Side-chain recognition between a nanobody and a Malus BRCT domain-containing protein

An aspartate stood at the end of a largely nonpolar helix face on the target, a BRCT domain-containing protein from Malus. That helix, a neighbouring loop bearing histidine and tyrosine, and a short strand made up most of the site addressed by a nanobody.

Target sequence, possibly one domain of the protein: MTEGSSPAKTFVGVRFLLLGFDPFDKHQVRSKLVDCGGEDVAHYSPNCTHVIVDKIVYDDPVCVAARNDAKTLVTALWVHHSFDVELPIDPTWKMGPRSSHVSI

Starting nanobody: EVQLVESGGGLVQAGGSLRLFCAASGFTVSDYLMAWLRQAPGKRREWVALITSDGNTYYADSVKDRFTISRDNAKNTVSLQMNSLKPEDTAIYFCARDDSGDYWLWGQGTQVTVSS

The two are predicted to dock like this:
Amino acid sequence: MTEGSSPAKTFVGVRFLLLGFDPFDKHQVRSKLVDCGGEDVAHYSPNCTHVIVDKIVYDDPVCVAARNDAKTLVTALWVHHSFDVELPIDPTWKMGPRSSHVSI
Amino acid sequence: EVQLVESGGGLVQAGGSLRLFCAASGFTVSDYLMAWLRQAPGKRREWVALITSDGNTYYADSVKDRFTISRDNAKNTVSLQMNSLKPEDTAIYFCARDDSGDYWLWGQGTQVTVSS
């Protein structure tokens, strides 16, 4: 375990498919997911939990399947934001508003 | 090595039916999401029907209730039954496999022409 840059476990349990990225962006997003516990599943399957897109394309067959199969469909912003906040000095600094429907 | 070969296209009158076939080699169709897409002249390629590895089927609104996607695992093929065809269904039809979020177009596709 390296100090100062210890990998977070942000994406443990995430079995992801990347959709629609150019090769450079794909590498950047994939590295964040894998470094923090995510598993690249290579193609859409029942094992897939997350479909991660460069931008949401409602007509894309994988996006259609993900919505109808109740998979988590998110953009790369979700990955980047989750990665950034889970480089955390303080575990109480979670995403989202401080409200009664968000517990810590 | 990995190949998809579409067949079954042709000329049909409006209201008619046609069945397309997609023969796959180099992989097992039941392990993947498989889809039919189509491209009319001067238009973007658009999604038509899909079947997930679990066997769930979903359709574009424009073809729902007229088209049926199915899979024959023993023959390693995917089919598209097209009923009540309309002139706007005229296009080249492509079989596609989900491949890490990228589509790889295999073969030339198969032309479907619906005359009014």
């Amino acid at each position: 375990m390296t100090e100062g840059s210890s990998p977070a476990k942000t994406f443990v349990g995430v079995r992801f498919l990347l959709l629609g990225f150019d090769p450079f962006d794909k590498h950047q997003v994939r590295s964040k997911l894998v470094d923090c516990g995510g598993e690249d599943v290579a193609h859409y399957s029942p094992n897939c939990t997350h479909v991660i897109v460069d931008k949401i394309v409602y007509d894309d067959p994988v996006c259609v399947a993900a919505r109808n199969d109740a998979k988590t469909l998110v953009t790369a912003l979700w990955v980047h934001h989750s990665f950034d906040v889970e480089l955390p000095i303080d575990p109480t600094w979670k995403m989202g508003p401080r409200s009664s429907h968000v517990s810590i | 090595e990995v190949q998809l070969v579409e067949s079954g296209g042709g000329l049909v009158q409006a209201g008619g039916s046609l069945r397309l076939f997609c023969a796959a080699s180099g992989f097992t169709v039941s392990d993947y999401l498989m889809a039919w897409l189509r491209q009319a002249p001067g238009k973007r390629r658009e999604w038509v029907a899909l079947i997930t590895s679990d066997g769930n089927t979903y359709y574009a609104d424009s073809v729902k209730d007229r088209f049926t996607i199915s899979r024959d695992n023993a023959k390693n093929t995917v089919s598209l039954q097209m009923n009540s065809l309309k002139p706007e269904d005229t296009a080249i039809y492509f079989c596609a496999r989900d491949d890490s979020g990228d589509y790889w177009l295999w073969g030339q596709g198969t032309q479907v022409t619906v005359s009014s």

All structures and binding effects described here were computed, and none was measured. Numbering is sequential along each chain and follows no antibody scheme.

At the start, binder L33, A35, W47 and L50 covered the helix around target P61, while binder N56 and Y58 hydrogen-bonded to the aspartate, target D69. CDR1 and CDR3 met the loop around target H43. Each trial was made from, and compared with, the best design so far, called the reference.

Trial 1. With D to L at position 31 and D to Q at position 98, predicted affinity increased. In CDR1, residue 31 kept its backbone hydrogen bond to target H43. In CDR3, Q98 retained the contact with target V62, added one with H43 and hydrogen-bonded to the Y44 backbone. Nearby, binder W47 gained a bond to the target D59 backbone and binder D102 reached target L19, while packing along the helix shifted. A longer, neutral side chain may have suited position 98, but neither mutation was tested alone. Both were carried forward.

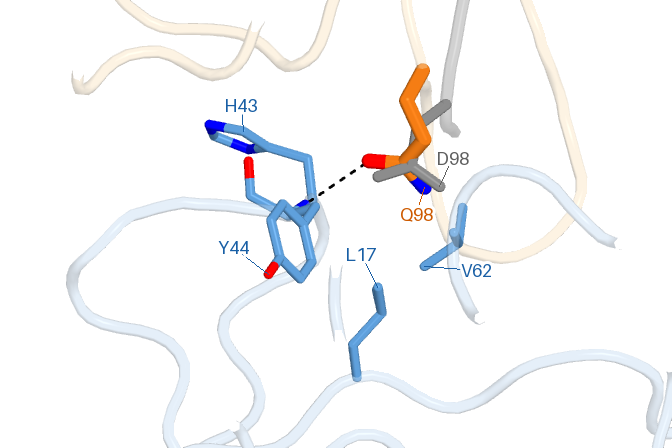
D to Q at position 98, with the old side chain gray, the new one orange and target L17, H43, Y44 and V62 blue. Throughout, dashed lines are the polar contacts of just the one model drawn; a bond that most other predictions lack is treated as absent in the text.

Trial 2. Combining Y to F at position 58 with Q to R at position 98 sent computed binding sharply down. The variant could not be placed reliably on the target. Phenylalanine lacks the hydroxyl that CDR2 offered to target D69, and arginine may have been too long for the space beside target H43 and V62.

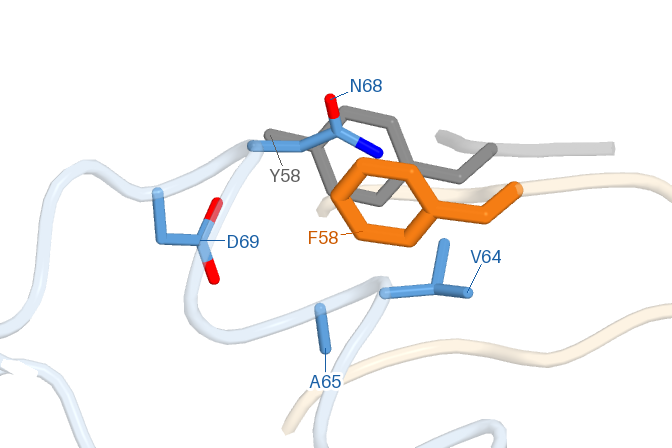
Y to F at position 58, with target V64, A65, N68 and D69.

Trial 3. The mutation G to Y at position 101 had a strongly negative predicted effect. This CDR3 glycine had grazed target L17, L18, L19 and A42, whereas tyrosine only brushed K26. Binder S100 gained hydrogen bonds, but binder L50, Q98 and D102 lost their respective contacts with target V64, H43 and L19. The ring probably did not fit and forced a different pose.

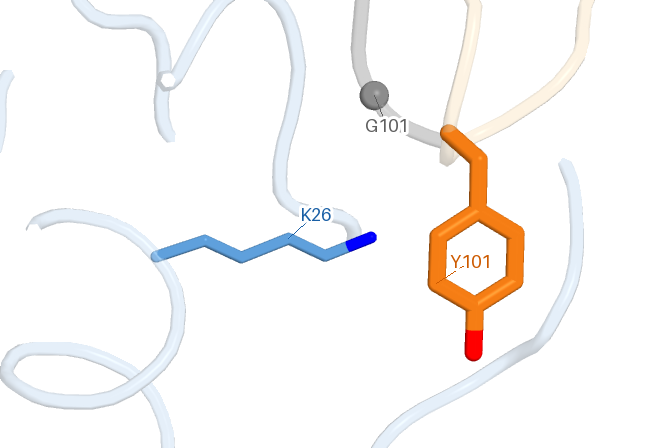
G to Y at position 101 near target K26, with the old binder laid onto the new pose.

Trial 4. A variant with L to F at position 33 and N to G at position 56 was predicted to bind far worse. No dependable complex emerged. Leucine had nestled among target Y44, V62 and A65, and asparagine had bonded to target D69. Crowding at the first position or loss of the amide at the second could have been responsible.

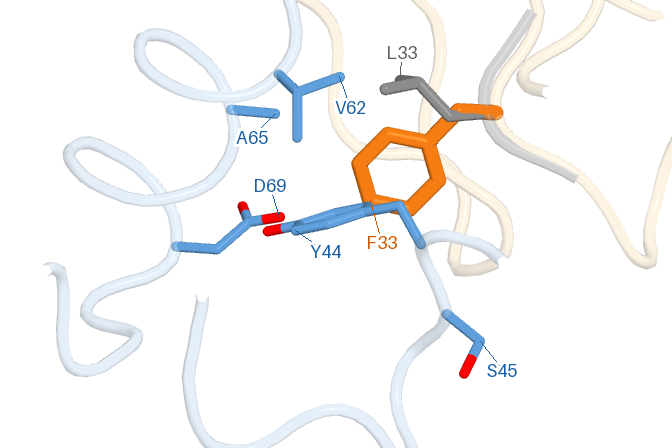
L to F at position 33, overlaid on the reference pose, with target Y44, V62 and A65.

Trial 5. After L to M at position 31, predicted affinity was essentially unchanged, and leucine stayed. Both residues hydrogen-bonded to target H43 through the binder backbone, which probably left the choice between these side chains unimportant.

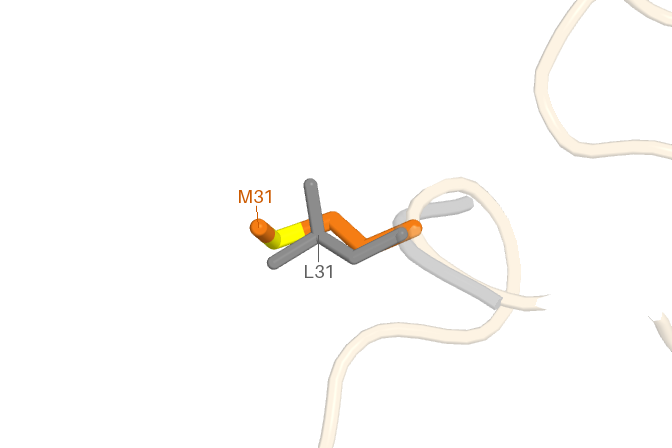
L to M at position 31, with no target residue close enough to be drawn.

Trial 6. On its own, L to W at position 33 greatly decreased predicted affinity. Leucine's packing against target Y44, V62 and A65 gave way to an uncertain binding mode. The space between the target's loop and helix appeared too small for an indole ring.

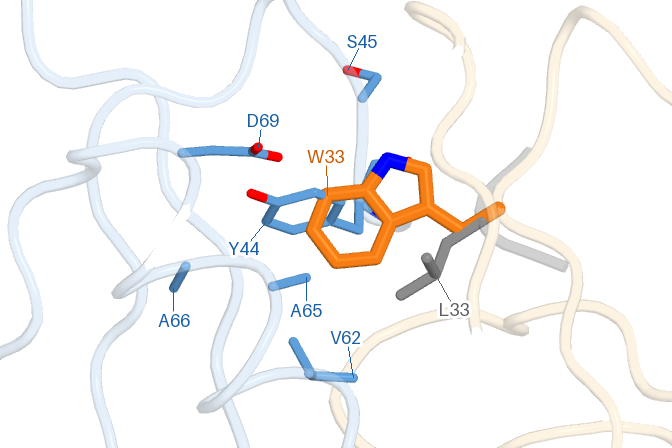
L to W at position 33, overlaid on the reference pose, with target Y44, V62, A65 and A66.

Trial 7. The pair Y to L at position 32 and L to V at position 33 underperformed badly in silico. The nanobody had no well-defined placement. The aromatic ring that lay against target H43 was gone, and valine may have been too short to bridge target Y44 and the helix. The two effects could not be separated.

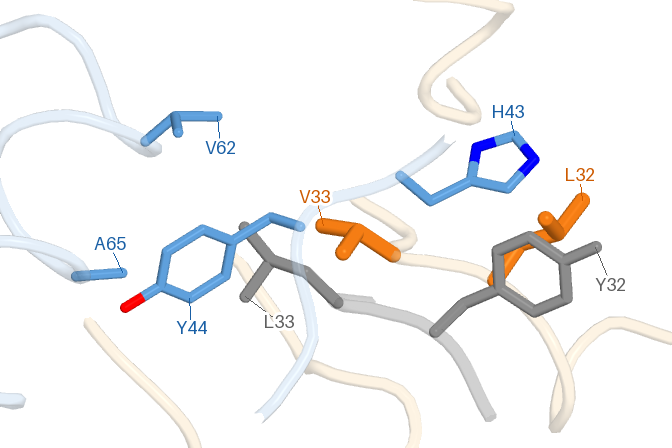
Y to L at position 32 and L to V at position 33, with target H43, Y44, V62 and A65.

Trial 8. Computed binding went down with S to L at position 100. Serine and leucine alike only skimmed target A42, so the contacts did not explain the decline. The added hydrophobic surface in CDR3 may simply have found nowhere to bury itself.

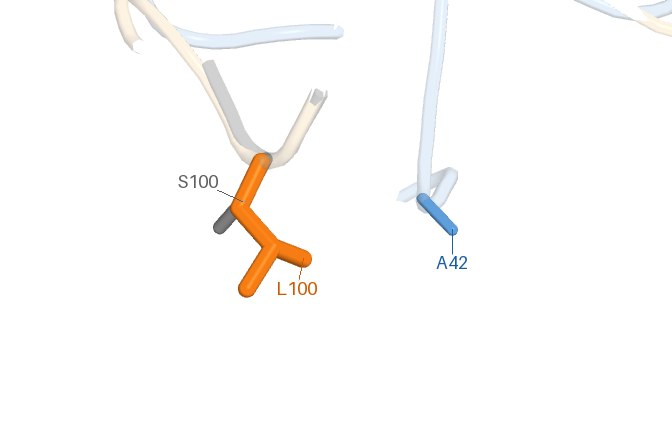
S to L at position 100, beside target A42.

Trial 9. Two CDR2 mutations, L to S at position 50 and T to D at position 52, lowered predicted affinity steeply. No trustworthy pose remained. Serine removed the hydrocarbon that had covered target P61 and V64, while aspartate placed a negative charge where threonine had lightly touched target Y44 and D69. Lost packing and charge repulsion were both plausible causes.

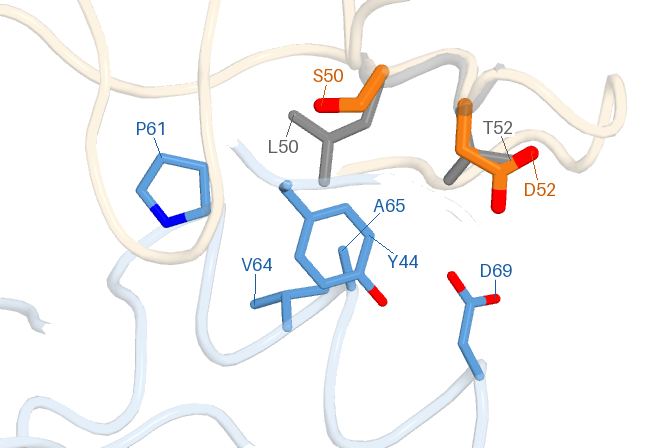
L to S at position 50 and T to D at position 52, overlaid on the reference pose, with target Y44, P61, V64 and D69.

Trial 10. Made alone, Y to F at position 58 had a large negative predicted effect. The ring still rested on the helix, against target V64, A65 and N68, but both the packing and the hydrogen bond with D69 disappeared. Since these residues differ only by a hydroxyl, the result pointed to that group's bond with the carboxylate as an important anchor.

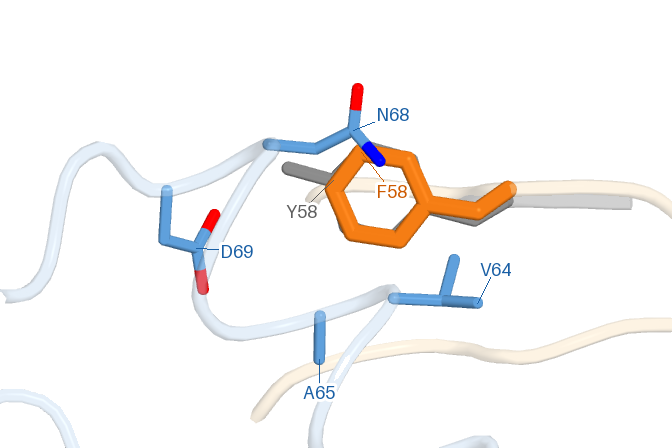
Y to F at position 58, beside target V64, A65, N68 and D69.

Trial 11. With S to A at position 53, the nanobody was predicted to bind better. The CDR2 serine had made only glancing contact with target S45 and P46, whereas alanine packed against P46. A methyl group probably suited the nonpolar proline ring better than a hydroxyl, which is costly to remove from water without a partner. This variant became the reference.

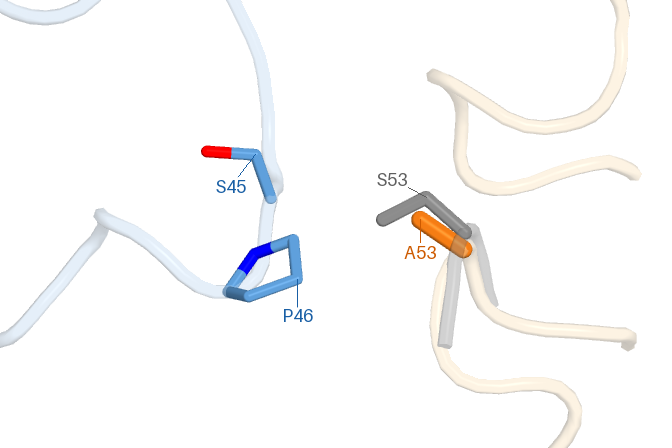
S to A at position 53, with target S45 and P46.

Trial 12. Together, Q to L at position 98 and S to T at position 100 decreased predicted affinity. Leucine lay against target L19, Y44 and V62, but gave up the H43 contact and the bond to the Y44 backbone. Threonine made only faint contacts. Although binder Y103 reached target L19, binder L33 and L50 lost helix contacts, suggesting that packing on the strand was a poor trade for packing on the helix.

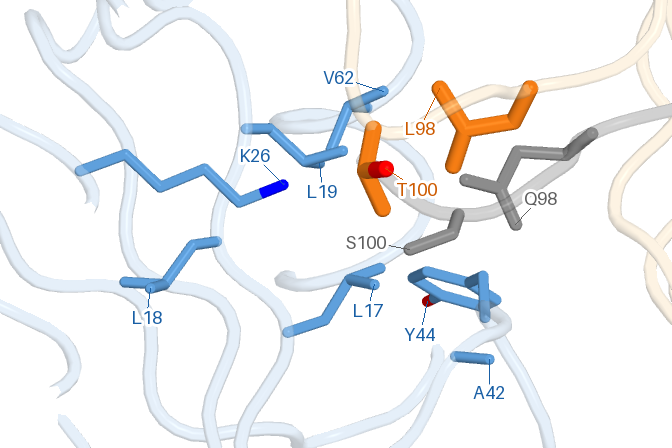
Q to L at position 98 and S to T at position 100, with target L19, A42, Y44 and V62.

Trial 13. The variant carrying D to A at position 102 underperformed in silico. In the reference, this CDR3 aspartate lay against target L19 and hydrogen-bonded to the G20 backbone. Alanine scarcely reached either, and a new contact between binder W104 and target V62 apparently did not compensate.

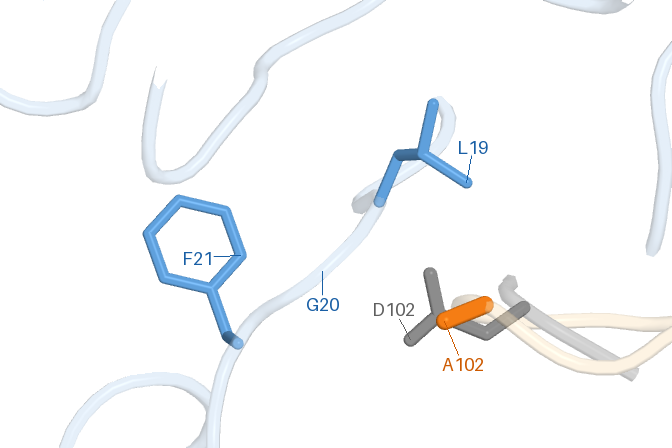
D to A at position 102, with target L19, G20 and F21.

Trial 14. Computed binding fell sharply after Y to I at position 32 and S to D at position 100. Isoleucine kept the contact with target H43, while residue 100 went from grazing target A42 to having no steady partner. These modest changes did not explain so large a drop, though losing the flat ring or adding an unpaired charge may have contributed.

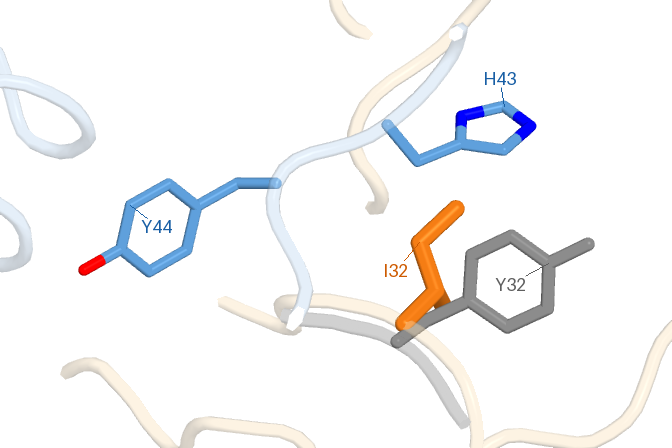
Y to I at position 32, with target H43 and Y44.

Trial 15. The predicted effect of Q to N at position 98 was roughly neutral, and glutamine was retained. The shorter amide only brushed target H43, Y44 and V62, without glutamine's bond to the Y44 backbone. That bond therefore seemed dispensable, and a neutral, polar side chain may have mattered more than its exact reach.

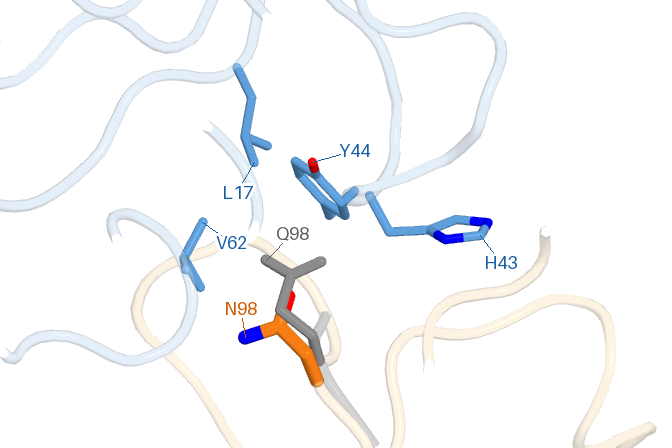
Q to N at position 98, with target L17, H43, Y44 and V62.

Trial 16. With Y to V at position 58 and S to N at position 100, the design was predicted to bind worse. Valine touched target V64 and N68 but lost A65 and D69, and binder Q98 drew away from target H43. Asparagine, like serine, hardly met target A42. The missing D69 bond was a likely cause, although the pairing left this unproven.

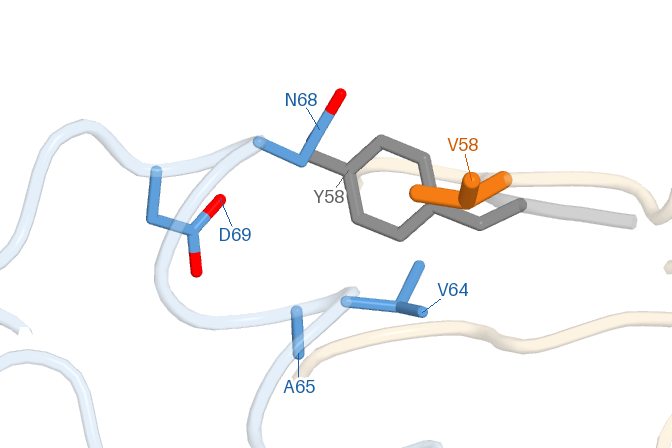
Y to V at position 58, with target V64, A65, N68 and D69.

Trial 17. Predicted affinity decreased with Y to H at position 58. Histidine contacted target V64 and N68 but not A65 or D69, and binder Q98 again lost target H43. Although histidine can donate a hydrogen bond, it was probably too short to reach the carboxylate. The contacts did not show why it cost less than phenylalanine.

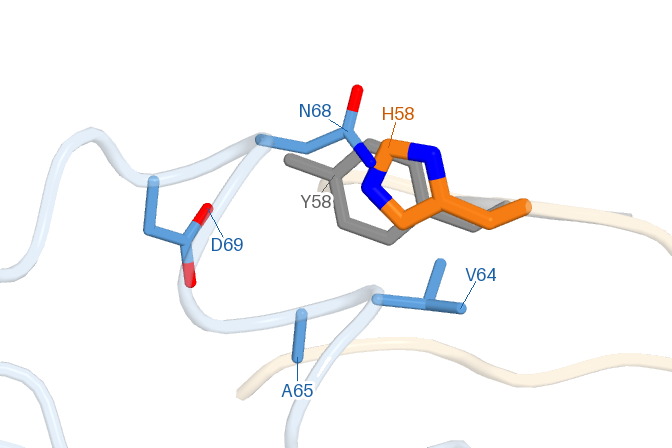
Y to H at position 58, with target V64, A65, N68 and D69.

Trial 18. The combination of L to I at position 33 and Y to L at position 58 underperformed severely in silico. Its position on the target could not be established. Leucine at 58 had no hydroxyl for target D69, and isoleucine, branching nearer the backbone, may have fitted poorly among target Y44, V62 and A65.

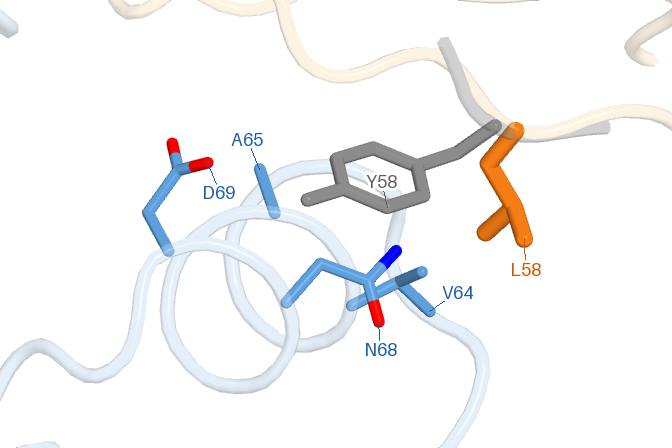
Y to L at position 58, with target V64, A65, N68 and D69.

Trial 19. Following D to Y at position 54, computed binding went down. The CDR2 tyrosine kept aspartate's contact with target P46, added packing against D69 and K71, and hydrogen-bonded to K71. These gains left the outcome unexplained, and showed that a wider contact surface need not raise predicted affinity.

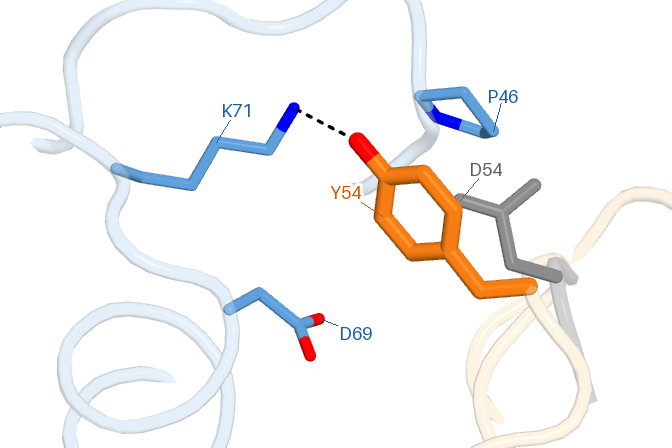
D to Y at position 54, with target P46, D69 and K71.

The best design overall came from trial 11 and carried D to L at position 31, S to A at position 53 and D to Q at position 98. It was predicted to bind far better than the starting nanobody, with moderate confidence in its modelled interface.

Final nanobody: EVQLVESGGGLVQAGGSLRLFCAASGFTVSLYLMAWLRQAPGKRREWVALITADGNTYYADSVKDRFTISRDNAKNTVSLQMNSLKPEDTAIYFCARQDSGDYWLWGQGTQVTVSS

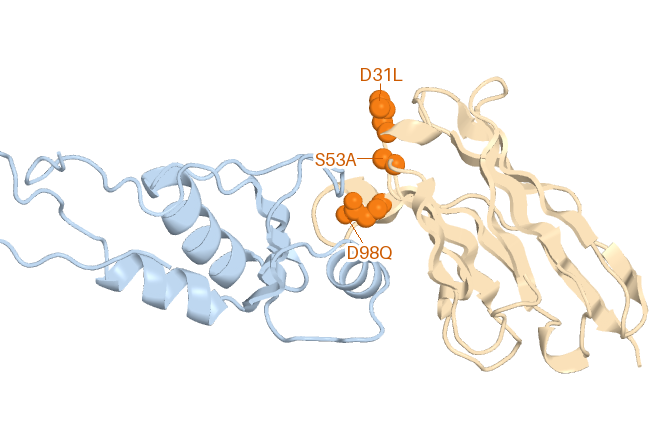
The whole final complex, with the target pale blue, the binder pale orange and side chains that differ from the start as orange spheres.

The predictions favored a binder that covered the target helix with closely fitted nonpolar groups and supplied hydrogen bonds at its end. Binder L33 lay among target Y44, V62 and A65, binder W47 and L50 covered target P61 and V64, and binder W104 also met that proline. Target D69 was served by binder N56 and Y58, and no tested replacement matched the tyrosine, with its long ring and terminal hydroxyl.

Around this core, the favored binder had alanine at 53 against target P46, a neutral amide at 98, and aspartate at 102 beside the target G20 backbone. It kept tyrosine at 32 against target H43, while position 31 acted through its backbone and accepted leucine or methionine. The predictions argued against bulky residues at binder positions 33 and 101, leucine at 100, tyrosine at 54 and loss of the hydroxyl at 58. Less certainly, because they appeared only in paired mutations, they also disfavored valine or isoleucine at 33, aliphatic residues at 32, serine at 50, glycine at 56 and new negative charges at 52 or 100.